Researcher: The binder covers a mostly loop-built surface of a cupin 2 conserved barrel domain-containing protein, running from aromatic side chains to an acidic patch.

The target is: MDFRSLMRSYNLDEVDKKLGERFWHPVEVAHLNNWVLKATAIKGEFPWQSNEDDELFWVYKGEMLLETESSMLSLKEGEGTVIPKGIRHKQRASDRAVVLHLEPA

The starting 91-residue minibinder is: GKSAKERLKDLLDEYYTPENQKASALIQFAVDKAFKYGGAKEKLEEYREALREGEEEFGIDKFTEEQREELAETLEEAIEELEELVAAEAQ

The predicted pose of the binder on its target:
Amino acid sequence: MDFRSLMRSYNLDEVDKKLGERFWHPVEVAHLNNWVLKATAIKGEFPWQSNEDDELFWVYKGEMLLETESSMLSLKEGEGTVIPKGIRHKQRASDRAVVLHLEPA
Amino acid sequence: GKSAKERLKDLLDEYYTPENQKASALIQFAVDKAFKYGGAKEKLEEYREALREGEEEFGIDKFTEEQREELAETLEEAIEELEELVAAEAQ
């Protein structure tokens, strides 16, 4: 069996192009078991949110500020963090950023 | 045929503009959470009323009146689907 017919490659630069200037609207990149990897273009500020599961954030392009009620974390390209379930947080980016999210499907 | 949840997502995608992007994202996020976890219909009900009233918060008023009416109706149908799912799981 040809391994190429069993595997797919993913290209985040192609995902980045697909996201364009459509902010705060995630696209699904890949599924792994019951997890989904998503990518979102962000700019400006998104209202306070919390999730019922932990969520991983990882910056692919640009820079984001991730605020919780007690702290503030600046993430540059290649940096990431995990927000525990139930923790209120606010996403912000002064310029366009592309952020990867990993969470249960 | 498509579920009301799927139709709502299609409408949000079709009606998307830069001006309503935050409202569009918040509604879709709330719907996804409600169906994923089987709860939080109160937030969906809040968005339904905000759509009908044309509230300025988060840019809901940046959908046209016709768009808001259709979104609100479809969201109401999605809430009914959610209630059926929650009721079935409680059996």
């Amino acid at each position: 069996m040809d391994f190429r017919s069993l595997m797919r490659s993913y290209n985040l630069d192609e995902v980045d192009k697909k996201l364009g200037e459509r902010f705060w609207h995630p696209v699904e990149v890949a599924h792994l078991n019951n997890w989904v990897l998503k990518a979102t273009a962000i700019k400006g500020e998104f209202p306070w949110q919390s999730n019922e599961d932990d969520e991983l954030f990882w910056v692919y392009k640009g820079e984001m500020l991730l605020e919780t009620e007690s702290s503030m974390l600046s993430l540059k390209e290649g940096e990431g963090t995990v927000i525990p379930k139930g923790i209120r947080h606010k996403q912000r980016a002064s310029d366009r950023a592309v952020v990867l999210h990993l969470e249960p499907a | 045929g498509k579920s009301a949840k799927e139709r709502l997502k299609d409408l949000l995608d079709e009606y998307y503009t830069p001006e309503n992007q935050k409202a569009s994202a918040l509604i879709q996020f709330a719907v996804d959470k409600a169906f994923k976890y089987g709860g939080a219909k109160e937030k969906l009900e809040e968005y339904r009323e905000a759509l009908r009233e044309g509230e300025e918060e988060f840019g809901i008023d940046k959908f046209t009146e016709e768009q808001r009416e259709e979104l609100a109706e479809t969201l109401e149908e999605a809430i009914e689907e959610l209630e059926e799912l929650v009721a079935a799981e409680a059996q």

Modeller: The binder's second helix supplies most of the interface, reaching from target W24 and F46 to E52 and D53. All structures and binding effects here are computed, not measured in a laboratory.

Researcher: What do the binder changes K36W and Y37N do?

Modeller: They make a far poorer predicted binder. Tryptophan spreads across the acidic patch but loses lysine's hydrogen bond to the target P104 backbone, while asparagine gives up tyrosine's bond to target D53. Removing a positive charge here may be costly.

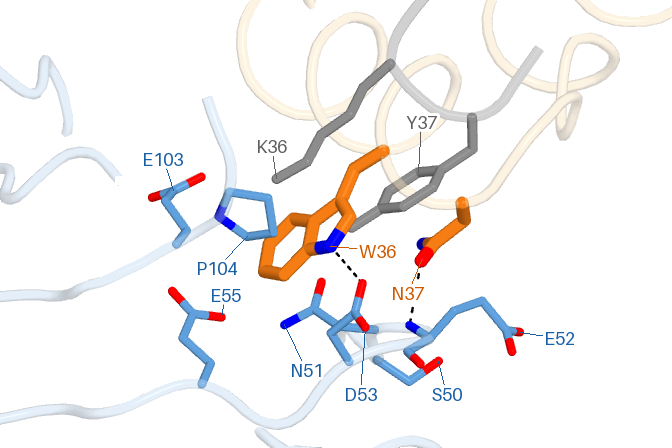
K36W and Y37N near target E52, D53 and P104, with old side chains gray, new ones orange and target residues blue. These views use one predicted model apiece and draw its polar contacts as dashes; the text follows the consensus of the predictions, so the two can differ.

Researcher: And K22W with K33Q?

Modeller: This mutant underperforms the start in silico. Glutamine keeps the bond to the target S50 backbone, whereas tryptophan trades a backbone bond at target E45 for packing against E45 through P47. Either change could be responsible.

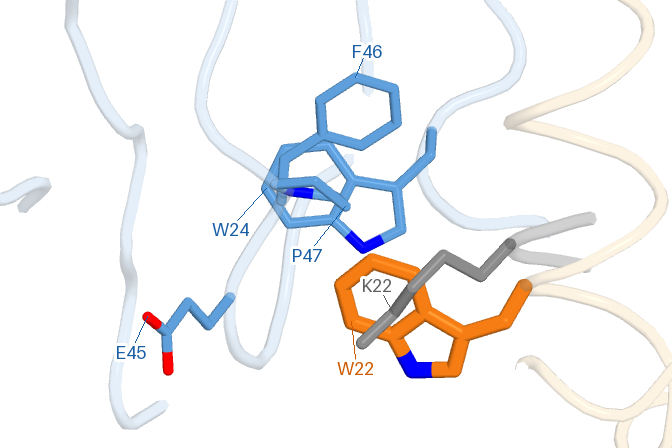
K22W beside target E45, F46 and P47.

Researcher: What about D13W with Y37N?

Modeller: The pair is predicted to be neutral, so the start stays. On the first helix, tryptophan replaces a salt bridge to target R22 with packing around it, perhaps offsetting the bond Y37N loses to target D53.

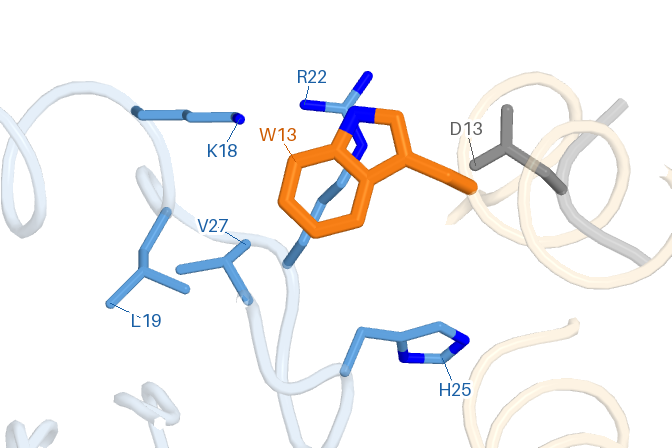
D13W beside target L19, R22 and H25.

Researcher: And D13R with K36V?

Modeller: They are predicted to be strongly deleterious. Arginine puts a like charge beside target R22, and valine still touches target P104 but cannot hydrogen-bond through its side chain. Both plausibly hurt.

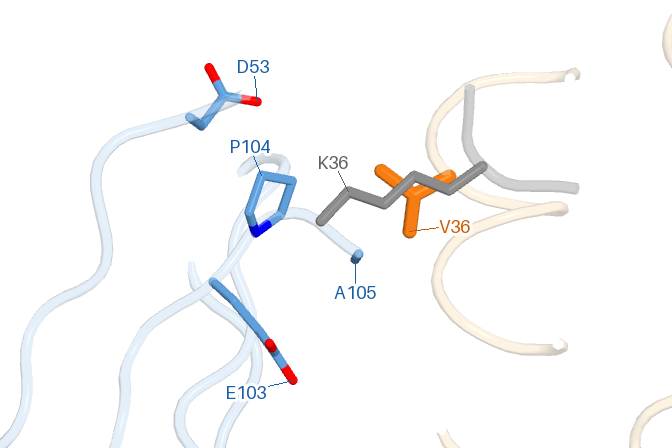
K36V near target E103, P104 and A105.

Researcher: How do Y16E and L26N fare?

Modeller: The mutant is a far poorer predicted binder, with no reliable placement on the target. Originally, the binder's loop residue Y16 rests against target R22 and H25, and L26 against target F46 and P47. Polar replacements probably undermine that packing.

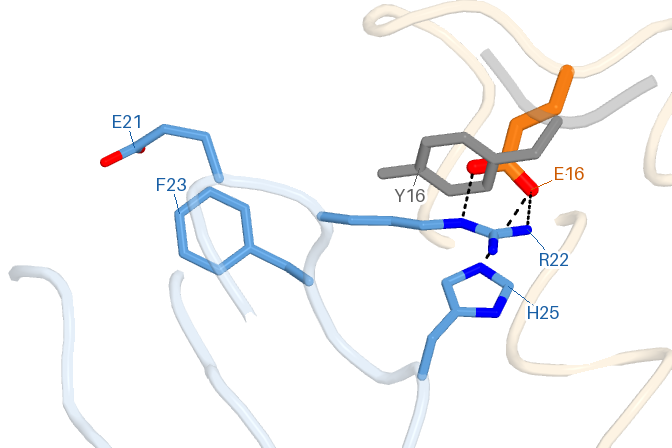
Y16E with target R22, F23 and H25.

Researcher: What of Q21A with D61E?

Modeller: This mutant outperforms the start in silico and becomes the best design so far. Alanine only grazes target F23, where glutamine packed, and binder Y16 gains a bond to the F23 backbone. Loop position 61 makes no lasting target contact either way. The smaller side chain may let the binder settle, though neither change is isolated.

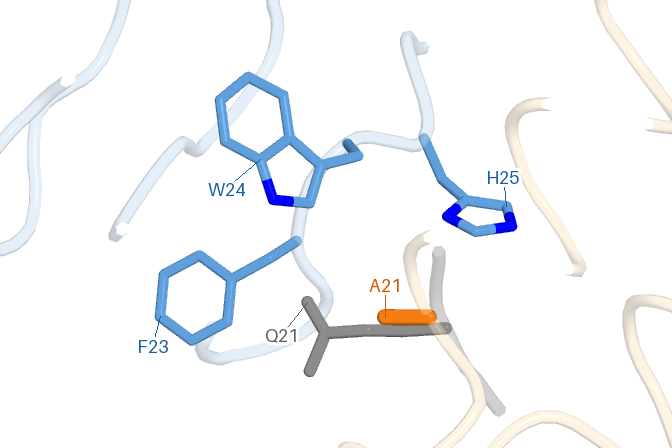
Q21A beside target F23, W24 and H25.

Researcher: Building on that, what do A25G and Y37R do?

Modeller: Their predicted effect is neutral, and neither is kept. Glycine loses most of alanine's packing against target W24 and F46, while arginine forms salt bridges with target E52 and D53.

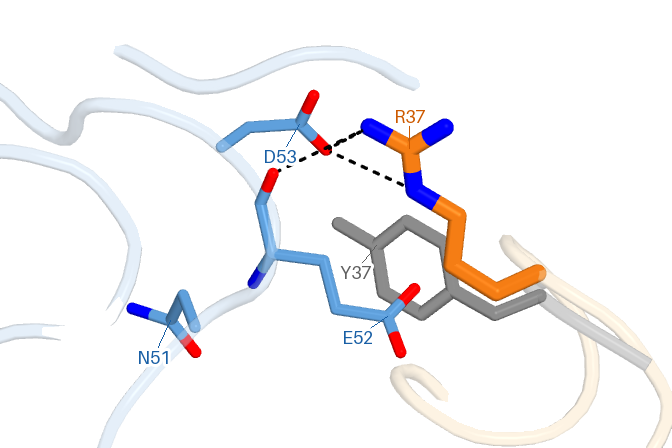
Y37R near target N51, E52 and D53.

Researcher: And Y37R with T17S instead?

Modeller: That gives a poorer predicted binder than the best design so far. The same salt bridges form, and loop position 17 has no stable target contact before or after, so the contacts leave this unexplained.

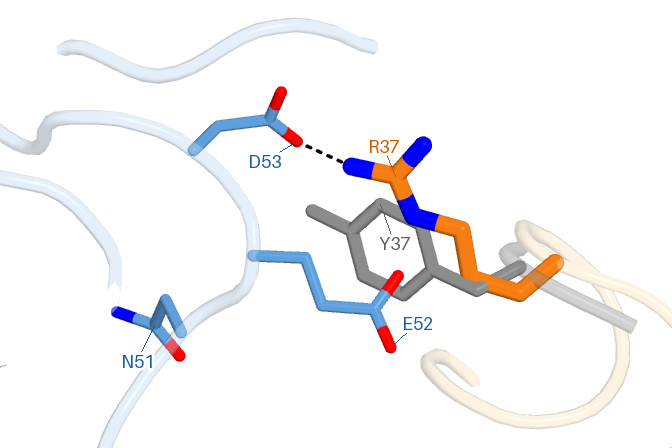
Y37R beside target E52 and D53.

Researcher: What about Y16K, A25Y and K33S?

Modeller: Together they are predicted to be highly deleterious, and no dependable bound arrangement emerges. They remove binder Y16's ring and the lysine that bonds to target S50. Tyrosine may also be too large for alanine's place against target W24 and F46.

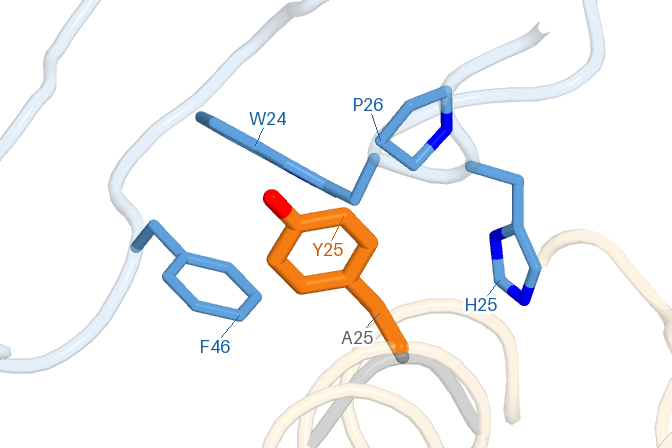
A25Y laid onto the earlier design's pose, near target W24 and F46.

Researcher: And A25G, Q28L and G39S?

Modeller: This is a better predicted binder, and all three changes carry forward. Leucine packs against target H25, which glutamine only brushed. Glycine lightly touches target W24 and F46, as the loop serine does E52, and binder D32 gains a salt bridge to target K38. Leucine's nonpolar contact with the histidine ring may help, but credit cannot be divided.

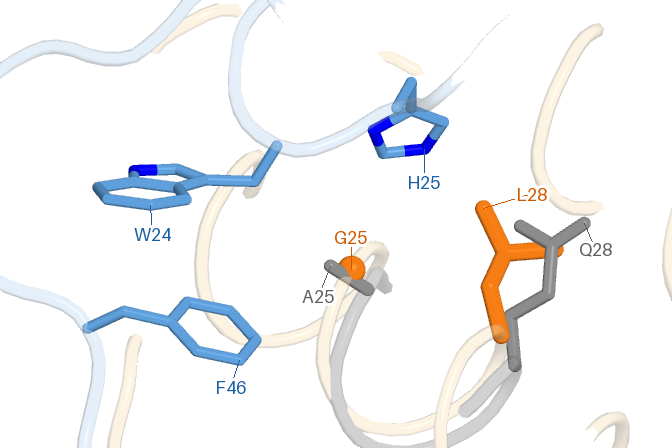
A25G and Q28L beside target W24, H25 and F46.

Researcher: What happens with D13S, K22Y and S24R?

Modeller: The mutant badly underperforms the new best design in silico, and its position on the target is uncertain. The replaced side chains made a salt bridge to target R22 and hydrogen bonds to target E45 and H25. Arginine may also crowd serine's site.

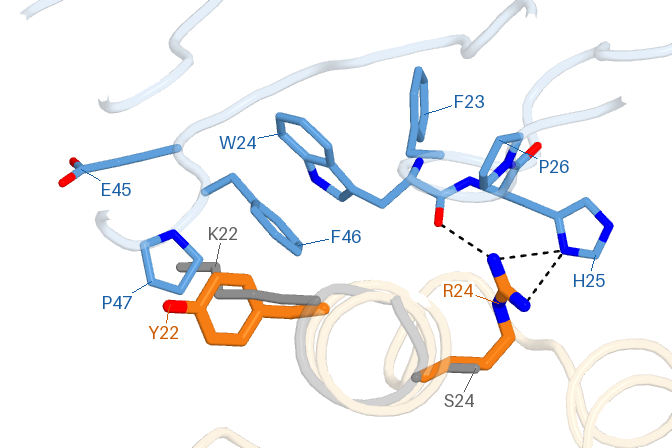
K22Y and S24R near target H25, E45 and P47.

Researcher: How about F29L, Y37R and F58I?

Modeller: Predicted binding is essentially unchanged, so they are not retained. Leucine preserves packing against target Q49, and arginine again pairs with the acidic patch, while the loop isoleucine loses phenylalanine's contact with target P47. Gains and losses may cancel.

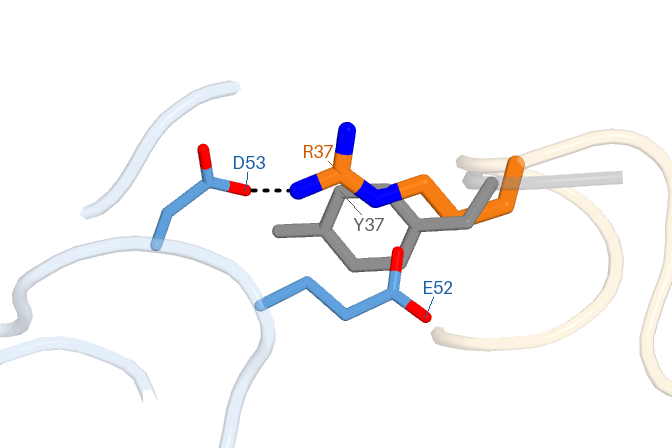
Y37R with target E52 and D53.

Researcher: And K22A, L26R and D32S?

Modeller: A much poorer predicted binder results. Alanine drops the bond to target E45, and serine the salt bridge to target K38. Arginine still lies against target F46 and P47, but its charge probably suits those nonpolar rings poorly.

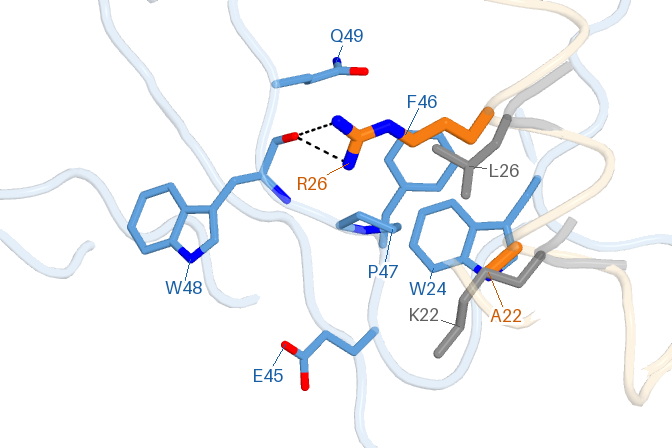
L26R and K22A near target E45, F46 and P47.

Researcher: What if L26R comes with Y37F?

Modeller: That too is predicted to be strongly deleterious. Arginine occupies the same nonpolar site, and phenylalanine lacks the hydroxyl that bonded to target D53. L26R is the shared suspect, though it never appears alone.

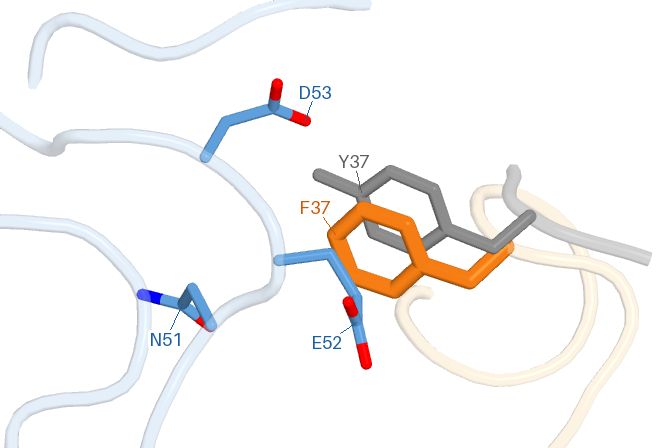
Y37F near target N51, E52 and D53.

Researcher: What do G25N and K33R do?

Modeller: They underperform by a wide margin in silico. Asparagine adds a bond to the target W24 backbone, but neighbouring binder S24 loses its bond to target H25, suggesting that the extra bulk shifts the helix. Arginine exchanges the bond to target S50 for packing against N51.

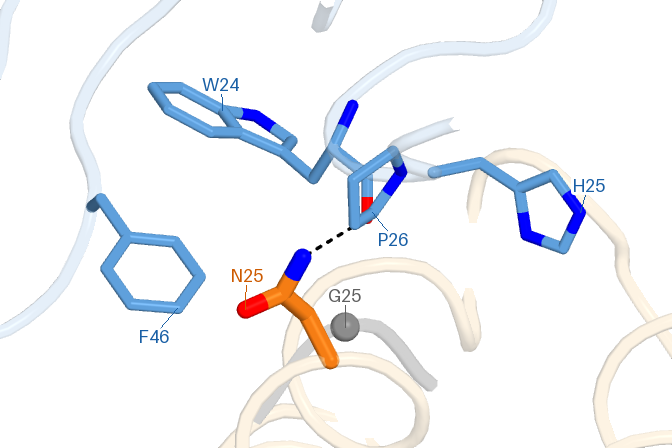
G25N beside target W24, H25 and F46.

Researcher: And K33D with Y37S?

Modeller: This mutant is a poorer predicted binder. Aspartate loses the bond to target S50 and brings negative charge toward the acidic patch, where repulsion is plausible. The short serine touches target E52 but no longer reaches D53.

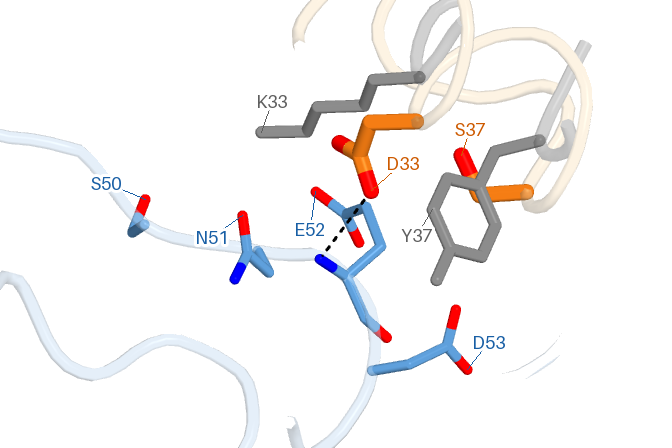
Y37S and K33D near target S50, E52 and D53.

Researcher: Which design is best overall?

Modeller: The one carrying Q21A, A25G, Q28L, G39S and D61E. It is a far better predicted binder than the start, with a confidently modelled interface.

Its sequence is: GKSAKERLKDLLDEYYTPENAKASGLILFAVDKAFKYGSAKEKLEEYREALREGEEEFGIEKFTEEQREELAETLEEAIEELEELVAAEAQ

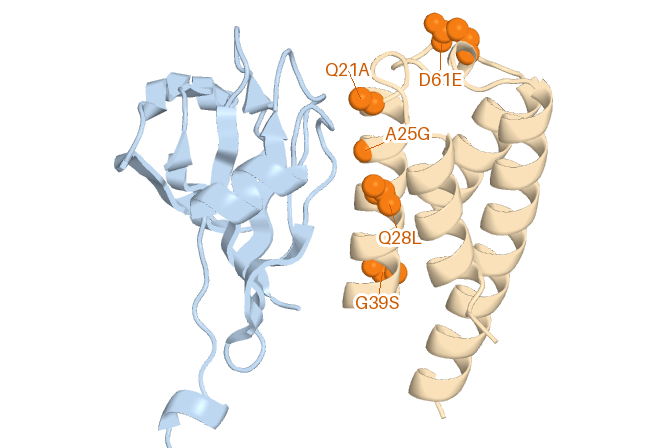
The whole final complex, with the target pale blue, the binder pale orange and side chains that differ from the start as orange spheres.

Researcher: So what does this target want from a binder?

Modeller: Because the changes come in groups, individual preferences are inferences. Along the aromatic surface, the predictions favor small binder residues at 21, 24 and 25, with leucine at 26 against target F46 and P47, and at 28 against target H25. Binder Y16 adds ring packing and bonds to the target backbone.

Around that core they favor complementary charges: binder D13 and D32 facing target R22 and K38, and binder K36 near target E103. Binder K22 and K33 reach the target backbone, while Y37 bonds to target D53. Arginine at 37 is tolerated in some combinations, without a predicted gain.

The predictions argue against bulk at 25, polar or charged residues at 26, like charges across the interface, and trading the lysines' hydrogen bonds for packing alone.